# Antibody variants against a Caenorhabditis Skp1-related protein

The target was a Skp1-related protein from Caenorhabditis, with this sequence: MNTTYAAQADDRHTNYIIQTLNGDQFKVTFKILGQSITFANAISKNHSESTPIRVPQIDTPTMEKVLEWCSRHKDDAPYNMNRKNKRPLVLPRWDKAFFDDMSSQQLFDVLSAVTHLKIPKLMDYMCKIIGTFASKKTSEDLKLLFEDNEGAGPASDQPGPSTA

Starting antibody Fv, with heavy (HC) and light (LC) chains each numbered sequentially: VH: QVQLQQWGAGLLKPSETLSLTCAVYGVPINSRFLYWIRQPPGKGLEWIGEIRRTRTTNYNPSLKSRVTISVDTSKNQFSLKLSSVTAADTAVYYCARDFFTLFYASDHYKVIWGQGTMVTVSS VL: DIQMTQSPSSLSASVGDRVTITCRASQSVDNELNWYQQKPGKAPKLLIYAARNLLSGVPSRFSGSGSGTDFTLTISSLQPEDFATYYCQQDFSAHMTFGQGTKLEIK

Folding the sequences together gives this model.
Amino acid sequence: MNTTYAAQADDRHTNYIIQTLNGDQFKVTFKILGQSITFANAISKNHSESTPIRVPQIDTPTMEKVLEWCSRHKDDAPYNMNRKNKRPLVLPRWDKAFFDDMSSQQLFDVLSAVTHLKIPKLMDYMCKIIGTFASKKTSEDLKLLFEDNEGAGPASDQPGPSTA
Amino acid sequence: QVQLQQWGAGLLKPSETLSLTCAVYGVPINSRFLYWIRQPPGKGLEWIGEIRRTRTTNYNPSLKSRVTISVDTSKNQFSLKLSSVTAADTAVYYCARDFFTLFYASDHYKVIWGQGTMVTVSS
Amino acid sequence: DIQMTQSPSSLSASVGDRVTITCRASQSVDNELNWYQQKPGKAPKLLIYAARNLLSGVPSRFSGSGSGTDFTLTISSLQPEDFATYYCQQDFSAHMTFGQGTKLEIK
Repeated sequence: MNTTYAAQADDRHTNYIIQTLNGDQFKVTFKILGQSITFANAISKNHSESTPIRVPQIDTPTMEKVLEWCSRHKDDAPYNMNRKNKRPLVLPRWDKAFFDDMSSQQLFDVLSAVTHLKIPKLMDYMCKIIGTFASKKTSEDLKLLFEDNEGAGPASDQPGPSTA
Repeated sequence: QVQLQQWGAGLLKPSETLSLTCAVYGVPINSRFLYWIRQPPGKGLEWIGEIRRTRTTNYNPSLKSRVTISVDTSKNQFSLKLSSVTAADTAVYYCARDFFTLFYASDHYKVIWGQGTMVTVSS
Repeated sequence: DIQMTQSPSSLSASVGDRVTITCRASQSVDNELNWYQQKPGKAPKLLIYAARNLLSGVPSRFSGSGSGTDFTLTISSLQPEDFATYYCQQDFSAHMTFGQGTKLEIK
């Protein structure tokens, strides 16, 4: 067996380069990227540390949000993906704030990215927040949430929080 | 290196308004959480409240009617006002913030604290 | 609000001792439990976040365990610089709360 980081035995601190739709690059540890099944699989196929992992499906603002969440959670205990018929999931305050501070467009862009990247814990959190949002809204509010995401390109031009 | 420096009047009379300012150095103030915490002499820590990037505030229920936390983005500062003080408000007051760096994924600070300001409410 | 109860309130120990401090939450905080160290005249210093994760630069003699309502901070071999007050703090609910503190003194 030969891997690009095999000169050292510990791969959790090895850095990899991610390239977004926009061509922007991020140098990120495996400890962060390994939360994504998609990135973990790409790396396990002997991906070179010097060659960017290209992610043309995801723009830079969206990747920044995903990486922020993954960085916050890089030291979590292993996530149990087995869910029972009823499993109460209460989001911690940081995670609630993380999603509450997103516009509808950002939320849908991140959801799409997480679906592609296959990040189980983040997906479960997003399903919970979207379900909570949907249960509290009228049909018009739900239409705005989903239609805004459909009408905006893959990139957000907002420099930060979009709501007042 | 990210640092917080805080200041404000340290001696107040009952019924006055406590006013403290915290300046953020090294990064823009655009943080997910900006906190105020206090510690009465010889006692434990009490969360006063927070303000988020979106300017949404969240306050300790026991203090909520008297607390205002605000941000001045142009000065890279945030502040605490606590109205109608009494001797029970005598404490060391700390500002704090979360710290997040996206680039080069490091094991960085989660919460950064100011140096503390002793506030005494005289009789 | 979620109350955090630490035990013991104070503790005397010798350099080299194994020290255990416990923290109980009045309701589940999942893993969102932090441990702080505070020395006199200084701001609190975060040691452990999310129950078990040491911050960079924190000595490996510190460890955290637990989930839900019951949490433990352990110092495996006490050093002179470890004499301080320790606080647990839940970061789960909207209203952050701290334990009352455990003062660790040299014996």

All structures and binding outcomes here were predicted by computer, not measured.

## 1. LC N53Y and F92H

LC Asn53, in CDR-L2, rested against target Asp75. LC Phe92, in CDR-L3, lay on target Val90 and Pro92 and shared a backbone hydrogen bond with target Arg93. Mutating both was expected to reduce affinity sharply relative to the starting design.

The complex could not be modelled reliably. Polar histidine may have suited the Val90 and Pro92 patch poorly, or tyrosine may have been too bulky.

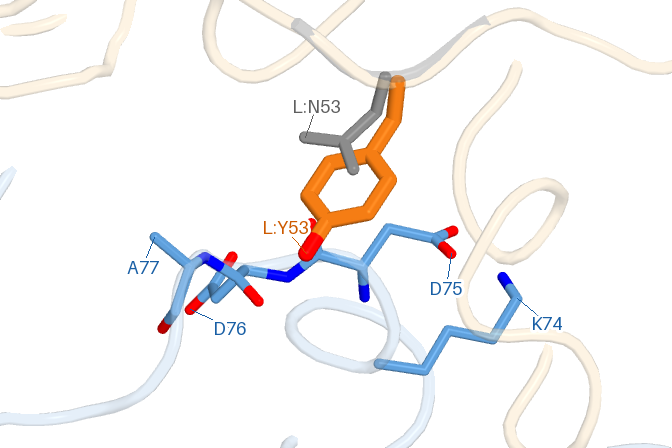
LC N53Y overlaid on the earlier pose near target Lys74, Asp75 and Asp76, with the old side chain gray, the new one orange and target residues blue. Only one of the repeated predictions is pictured each time, with dashes for its possible hydrogen bonds; the discussion ignores those that don't recur across predictions.

## 2. HC T56K

HC Thr56, in CDR-H2, had no stable contact with the target. Lysine here was expected to enhance affinity, and this variant became the running best.

In a shifted pose, HC Lys56 formed a salt bridge with target Asp100 and a hydrogen bond to its backbone. HC Arg52 also paired with Asp100. A long, positive side chain probably reached an acidic patch that threonine could not.

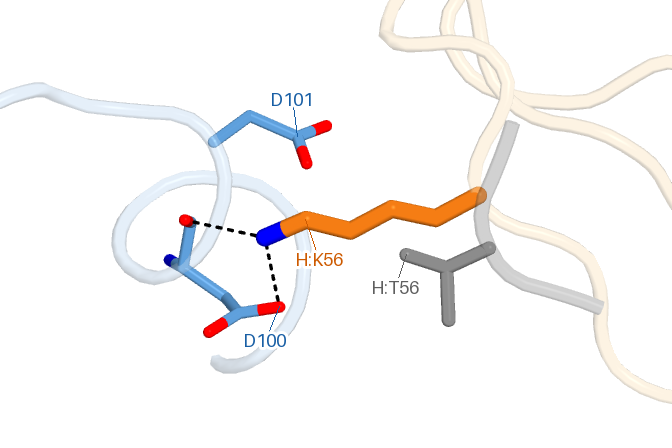
HC T56K beside target Asp100 and Asp101.

## 3. LC F92I and S93P

LC Phe92 covered target Val90 and Pro92, while both it and LC Ser93 made backbone hydrogen bonds with target Arg93. A large reduction in affinity was expected from this pair, which was dropped.

No dependable pose emerged. Proline lacks a backbone NH and restricts loop shape, while isoleucine lacks a flat ring, so either could have disturbed the fit.

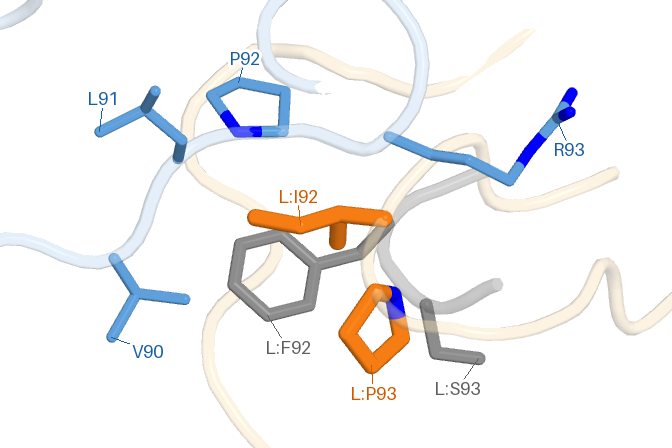
LC F92I and S93P near target Val90, Pro92 and Arg93.

## 4. HC R32N

HC Arg32, in CDR-H1, formed salt bridges with target Glu68 and Asp101 and touched Trp94 and Phe98, but sat near the like-charged Lys65. Asparagine was expected to leave affinity about unchanged and was not kept.

HC Asn32 made only a hydrogen bond to target Glu68, which HC Phe100 no longer touched. Relief of the repulsion, plus a new salt bridge from HC Lys56 to target Asp101, may have offset the losses.

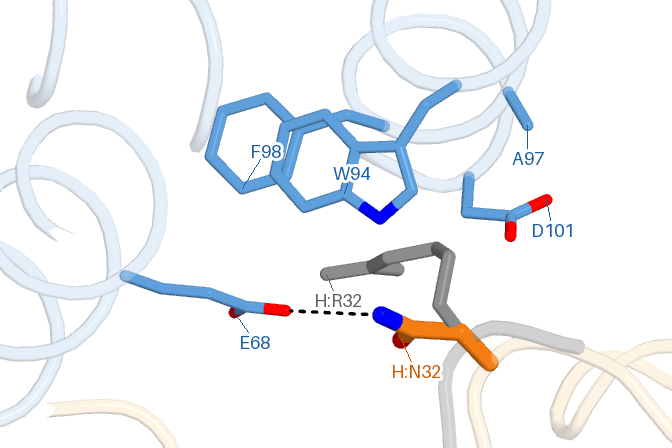
HC R32N among target Glu68, Trp94, Phe98 and Asp101.

## 5. HC T54S and F103D

HC Thr54 touched and hydrogen-bonded to target Asp101, and HC Phe103, in CDR-H3, leaned on target Phe26. Together the mutations were expected to enhance affinity, so both entered the running best.

HC Ser54 kept threonine's contacts, while HC Asp103 made no lasting ones. The pose moved, bringing HC Tyr104 against target Phe26 and Val28 and HC Arg53 into a salt bridge with target Glu68, though HC Phe100 left Glu68. The benefit may have come from this rearrangement, with neither mutation separately creditable.

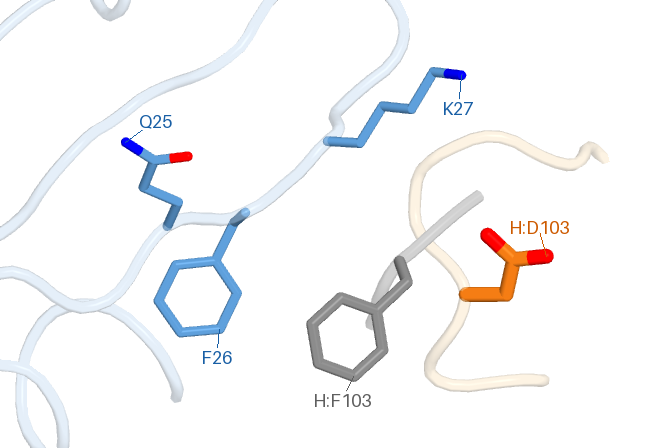
HC F103D near target Gln25, Phe26 and Lys27.

## 6. LC N31R and A94D

LC Asn31, in CDR-L1, made no consistent contact, and LC Ala94 only grazed target Arg93. Enhanced affinity was expected for this variant, which became the running best.

LC Arg31 hydrogen-bonded to the backbone of target Asp75 and lay against Asp76, while LC Asp94 formed a salt bridge with target Lys96. Each new charge faced an opposite one, a plausible source of the gain. The pose also shifted: HC Tyr35 gained a hydrogen bond to target Arg93, and HC Arg52 lost its salt bridges to target Asp100 and Asp101.

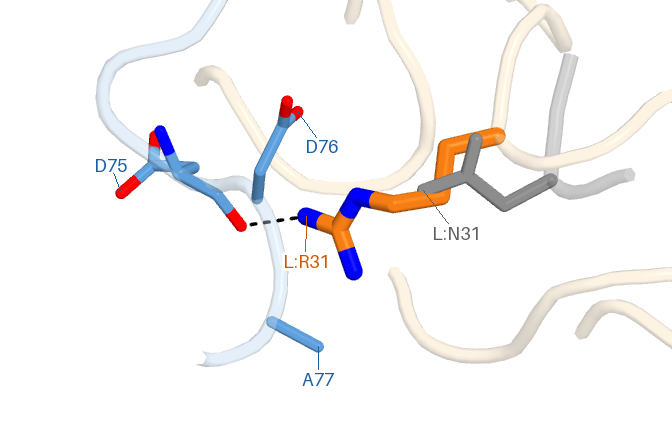
LC N31R beside target Asp75 and Asp76.

## 7. LC F92H and D94R

LC Phe92 sat on target Val90 and Pro92, and LC Asp94 paired with target Lys96. These mutations were expected to reduce affinity greatly and were discarded.

LC His92 kept Pro92 and the backbone bond to target Arg93 but lost Val90. LC Arg94 gave up the salt bridge and merely brushed Arg93. Poorer hydrophobic cover and a positive charge on a basic surface could both have contributed.

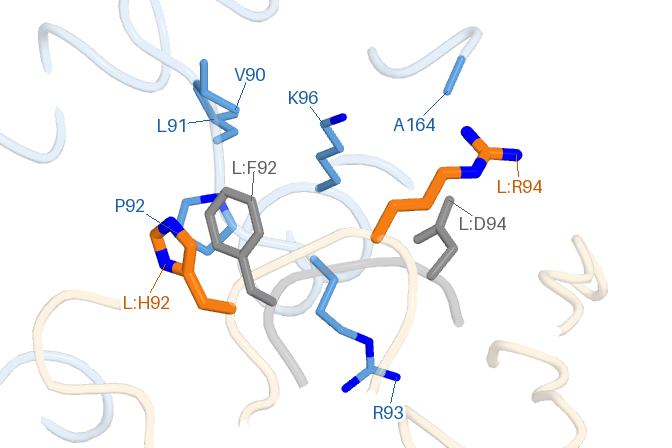
LC F92H and D94R near target Val90, Pro92, Arg93 and Lys96.

## 8. LC N53I and M96L

LC Asn53 now hydrogen-bonded to target Lys74 and Asp75, and LC Met96 touched target Arg93. The two mutations were expected to enhance affinity and were carried into the running best.

LC Ile53 nestled against Lys74 and Asp75, and LC Leu96 preserved the Arg93 contact. LC Arg52 gained a salt bridge to target Asp75, while LC Tyr49 lost a hydrogen bond to target Lys74. Exposed hydrogen bonds compete with water, so trading them for nonpolar contact and an ion pair may have paid off.

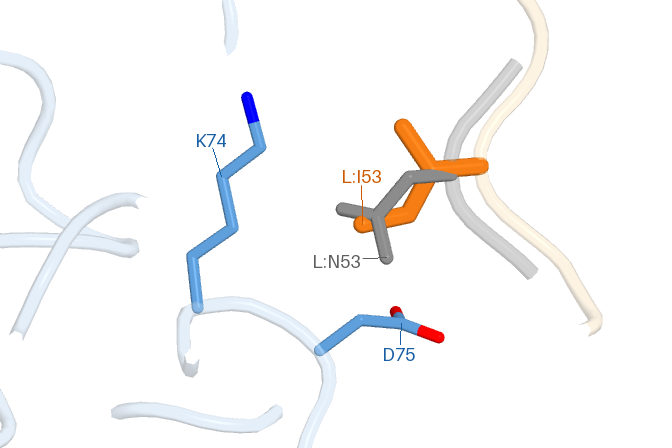
LC N53I against target Lys74 and Asp75.

## 9. LC R52S and H95Y

LC Arg52 held target Asp75 through a salt bridge and a hydrogen bond to its backbone, whereas LC His95 had no persistent contact. Affinity was expected to be reduced, and the running best stood.

LC Ser52 managed a hydrogen bond to Asp75, and LC Tyr95 stayed unengaged. The lost ion pair was the likeliest cause, though it was not tested alone.

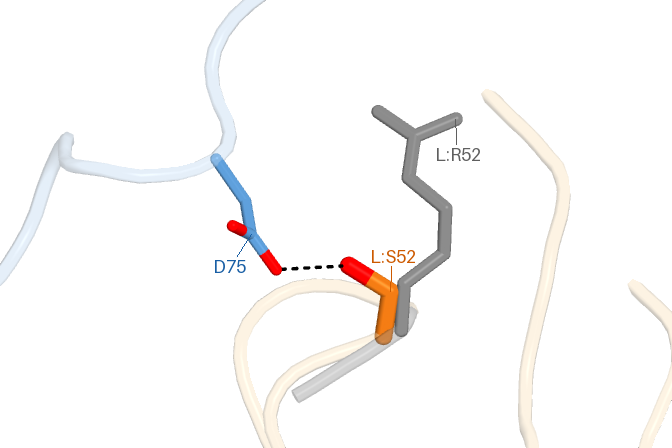
LC R52S beside target Asp75.

## 10. LC E32W

LC Glu32 formed a salt bridge with target Arg72 and touched Pro92. Little change in affinity was expected with tryptophan, which was not adopted.

The indole lay against target Arg72, His73 and Pro92, perhaps replacing the charge interaction with broader contact. CDR-H3 also exchanged contacts, with HC Tyr104 gaining some as HC Phe100 and Leu102 lost others.

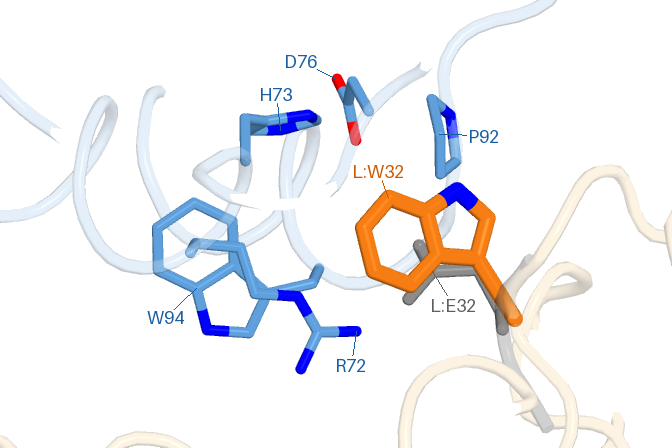
LC E32W near target Arg72, His73 and Pro92.

## 11. HC Y104W

HC Tyr104 rested on target Lys27, in a strand. Tryptophan was expected to give about the same affinity, so tyrosine stayed.

HC Trp104 touched the same lysine and nothing new. Either ring could apparently cover its aliphatic stem.

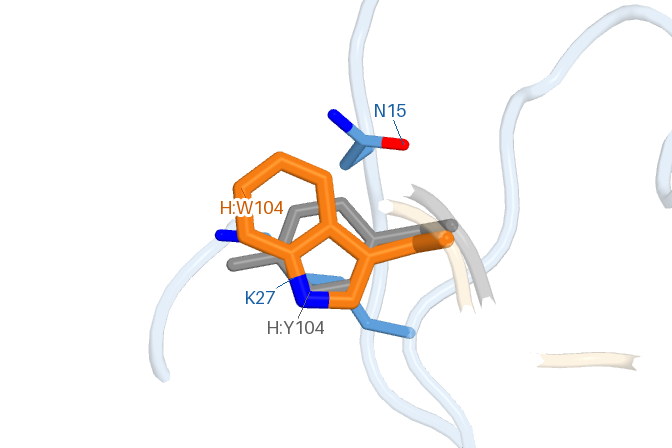
HC Y104W near target Asn15 and Lys27.

## 12. HC K56T and H108K

HC Lys56 by now lacked a stable target contact, and HC His108 lightly touched target Ile32, Ser71 and Lys74. This combination was expected to reduce affinity and was set aside.

Neither new residue engaged the target. HC Leu102 lost target Phe26 and Glu64, although HC Ala105 gained a backbone bond to target Lys27 and HC Asp107 a salt bridge to target Lys74. A disturbed CDR-H3 or lost long-range attraction from HC Lys56 was possible, but the contacts did not settle it.

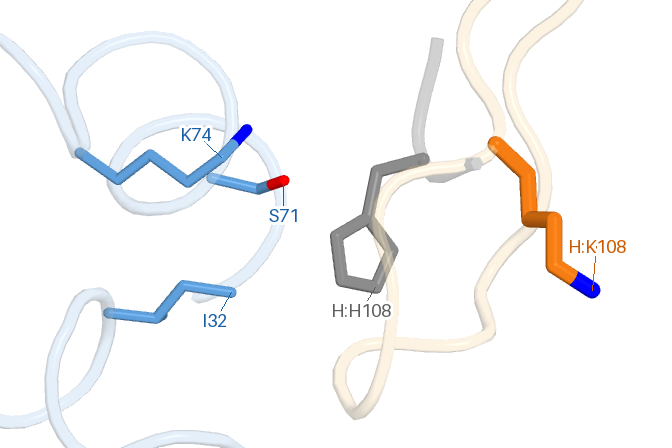
HC H108K near target Ile32, Ser71 and Lys74.

## 13. LC S93R

LC Ser93 made only glancing contact with target Arg93. Arginine alone was expected to reduce affinity severely, and serine was retained.

LC Arg93 just skimmed target Val90 and Arg93. LC Asp94 lost its salt bridge to target Lys96, and LC Arg52 lost its hold on target Asp75. A bulky cation near the target's Arg93 and Lys96 probably unsettled the light chain's fit.

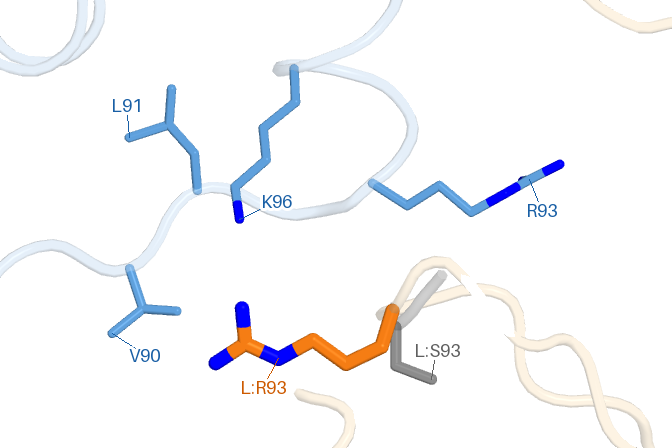
LC S93R near target Val90, Arg93 and Lys96.

## 14. HC E50D and LC D94Y

HC Glu50 formed a salt bridge with target Arg93, as LC Asp94 did with target Lys96. Reduced affinity was expected from mutating both, leaving the running best in place.

HC Asp50 kept its bridge. LC Tyr94 touched target Arg93 and Lys96 and made hydrogen bonds involving the backbone at target Arg93 and Ala97. The pose shifted, and HC Arg32 lost target Ala97, Phe98 and Asp101 as HC Arg52 regained target Asp100. The new contacts apparently did not repay the missing Lys96 bridge or the shorter reach of HC Asp50.

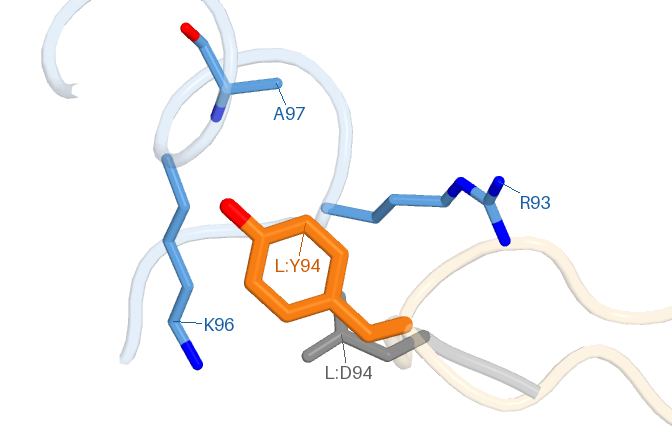
LC D94Y near target Arg93, Lys96 and Ala97.

## 15. HC F33Y

HC Phe33, in CDR-H1, sat against target Arg93, Trp94 and Ala97 on a helix. Adding a hydroxyl was expected to reduce affinity drastically, so phenylalanine remained.

The variant could not be placed on the target with confidence. The site may have had neither room nor a hydrogen-bond partner for the hydroxyl.

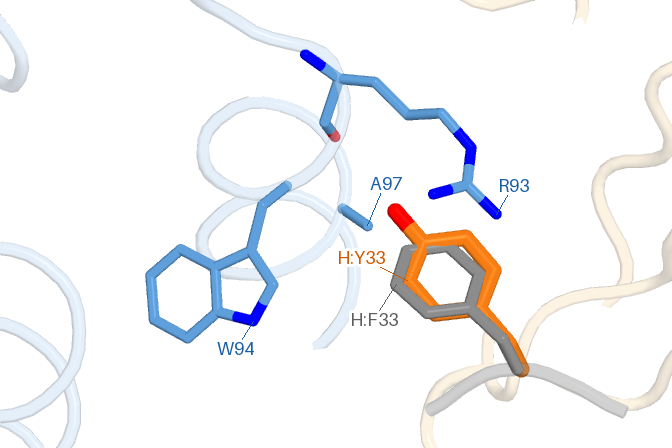
HC F33Y near target Arg93, Trp94 and Ala97.

## 16. HC F33Q and F100N

HC Phe33 contacted target Arg93, Trp94 and Ala97, while HC Phe100 lay on target Glu68 and Ser71. Replacing both rings with amides was expected to reduce affinity heavily, and neither mutation was kept.

The binding mode was again unresolved. Lost hydrophobic contact was a likely cause, though the two positions' shares could not be separated.

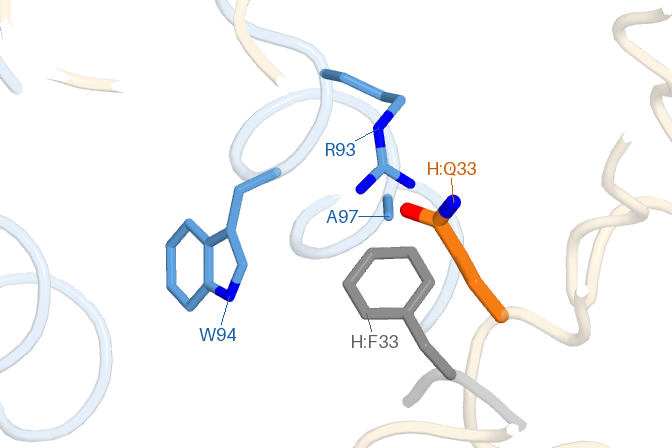
HC F33Q near target Arg93, Trp94 and Ala97.

## The overall best design

Variant 8 was the best overall, carrying HC T54S, T56K and F103D with LC N31R, N53I, A94D and M96L. It had a confidently modelled interface and was expected to bind far more tightly than the start.

Final sequence: VH: QVQLQQWGAGLLKPSETLSLTCAVYGVPINSRFLYWIRQPPGKGLEWIGEIRRSRKTNYNPSLKSRVTISVDTSKNQFSLKLSSVTAADTAVYYCARDFFTLDYASDHYKVIWGQGTMVTVSS VL: DIQMTQSPSSLSASVGDRVTITCRASQSVDRELNWYQQKPGKAPKLLIYAARILLSGVPSRFSGSGSGTDFTLTISSLQPEDFATYYCQQDFSDHLTFGQGTKLEIK

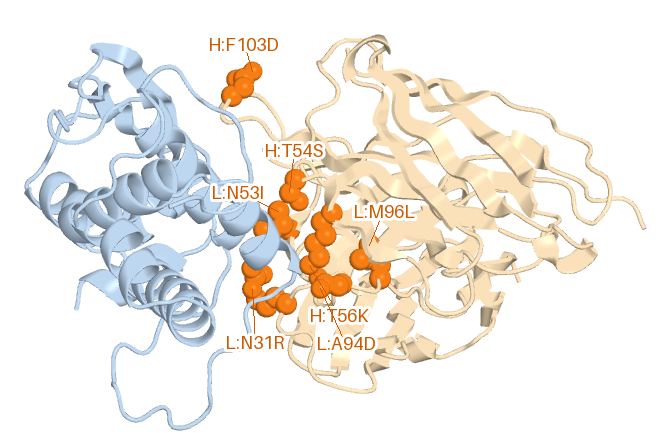
The final complex, with the target pale blue, the antibody pale orange and side chains that differ from the start as orange spheres.

## What the predictions favored

The predictions favored a nonpolar ring at HC Phe33, against target Arg93, Trp94 and Ala97, where even tyrosine fared badly. They also favored LC Phe92 over target Val90 and Pro92, although it was only mutated in pairs. HC Phe100 and Leu102 extended the hydrophobic contact, and LC Ile53 and Leu96 were favored together.

Around these, the preferred designs matched charges. Acidic HC Glu50, LC Asp91 and LC Asp94 met target Arg93, Arg72 and Lys96, respectively, while LC Arg31 and Arg52 met target Asp75. Lysine at HC 56 was favored near target Asp100, though that contact did not persist. HC 32 tolerated asparagine, and LC 32 and HC 104 tolerated tryptophan, without predicted gain.

The predictions argued against polar replacements for HC Phe33, against giving up the salt bridges to target Asp75 and Lys96, and against placing arginine in CDR-L3 beside target Arg93 and Lys96.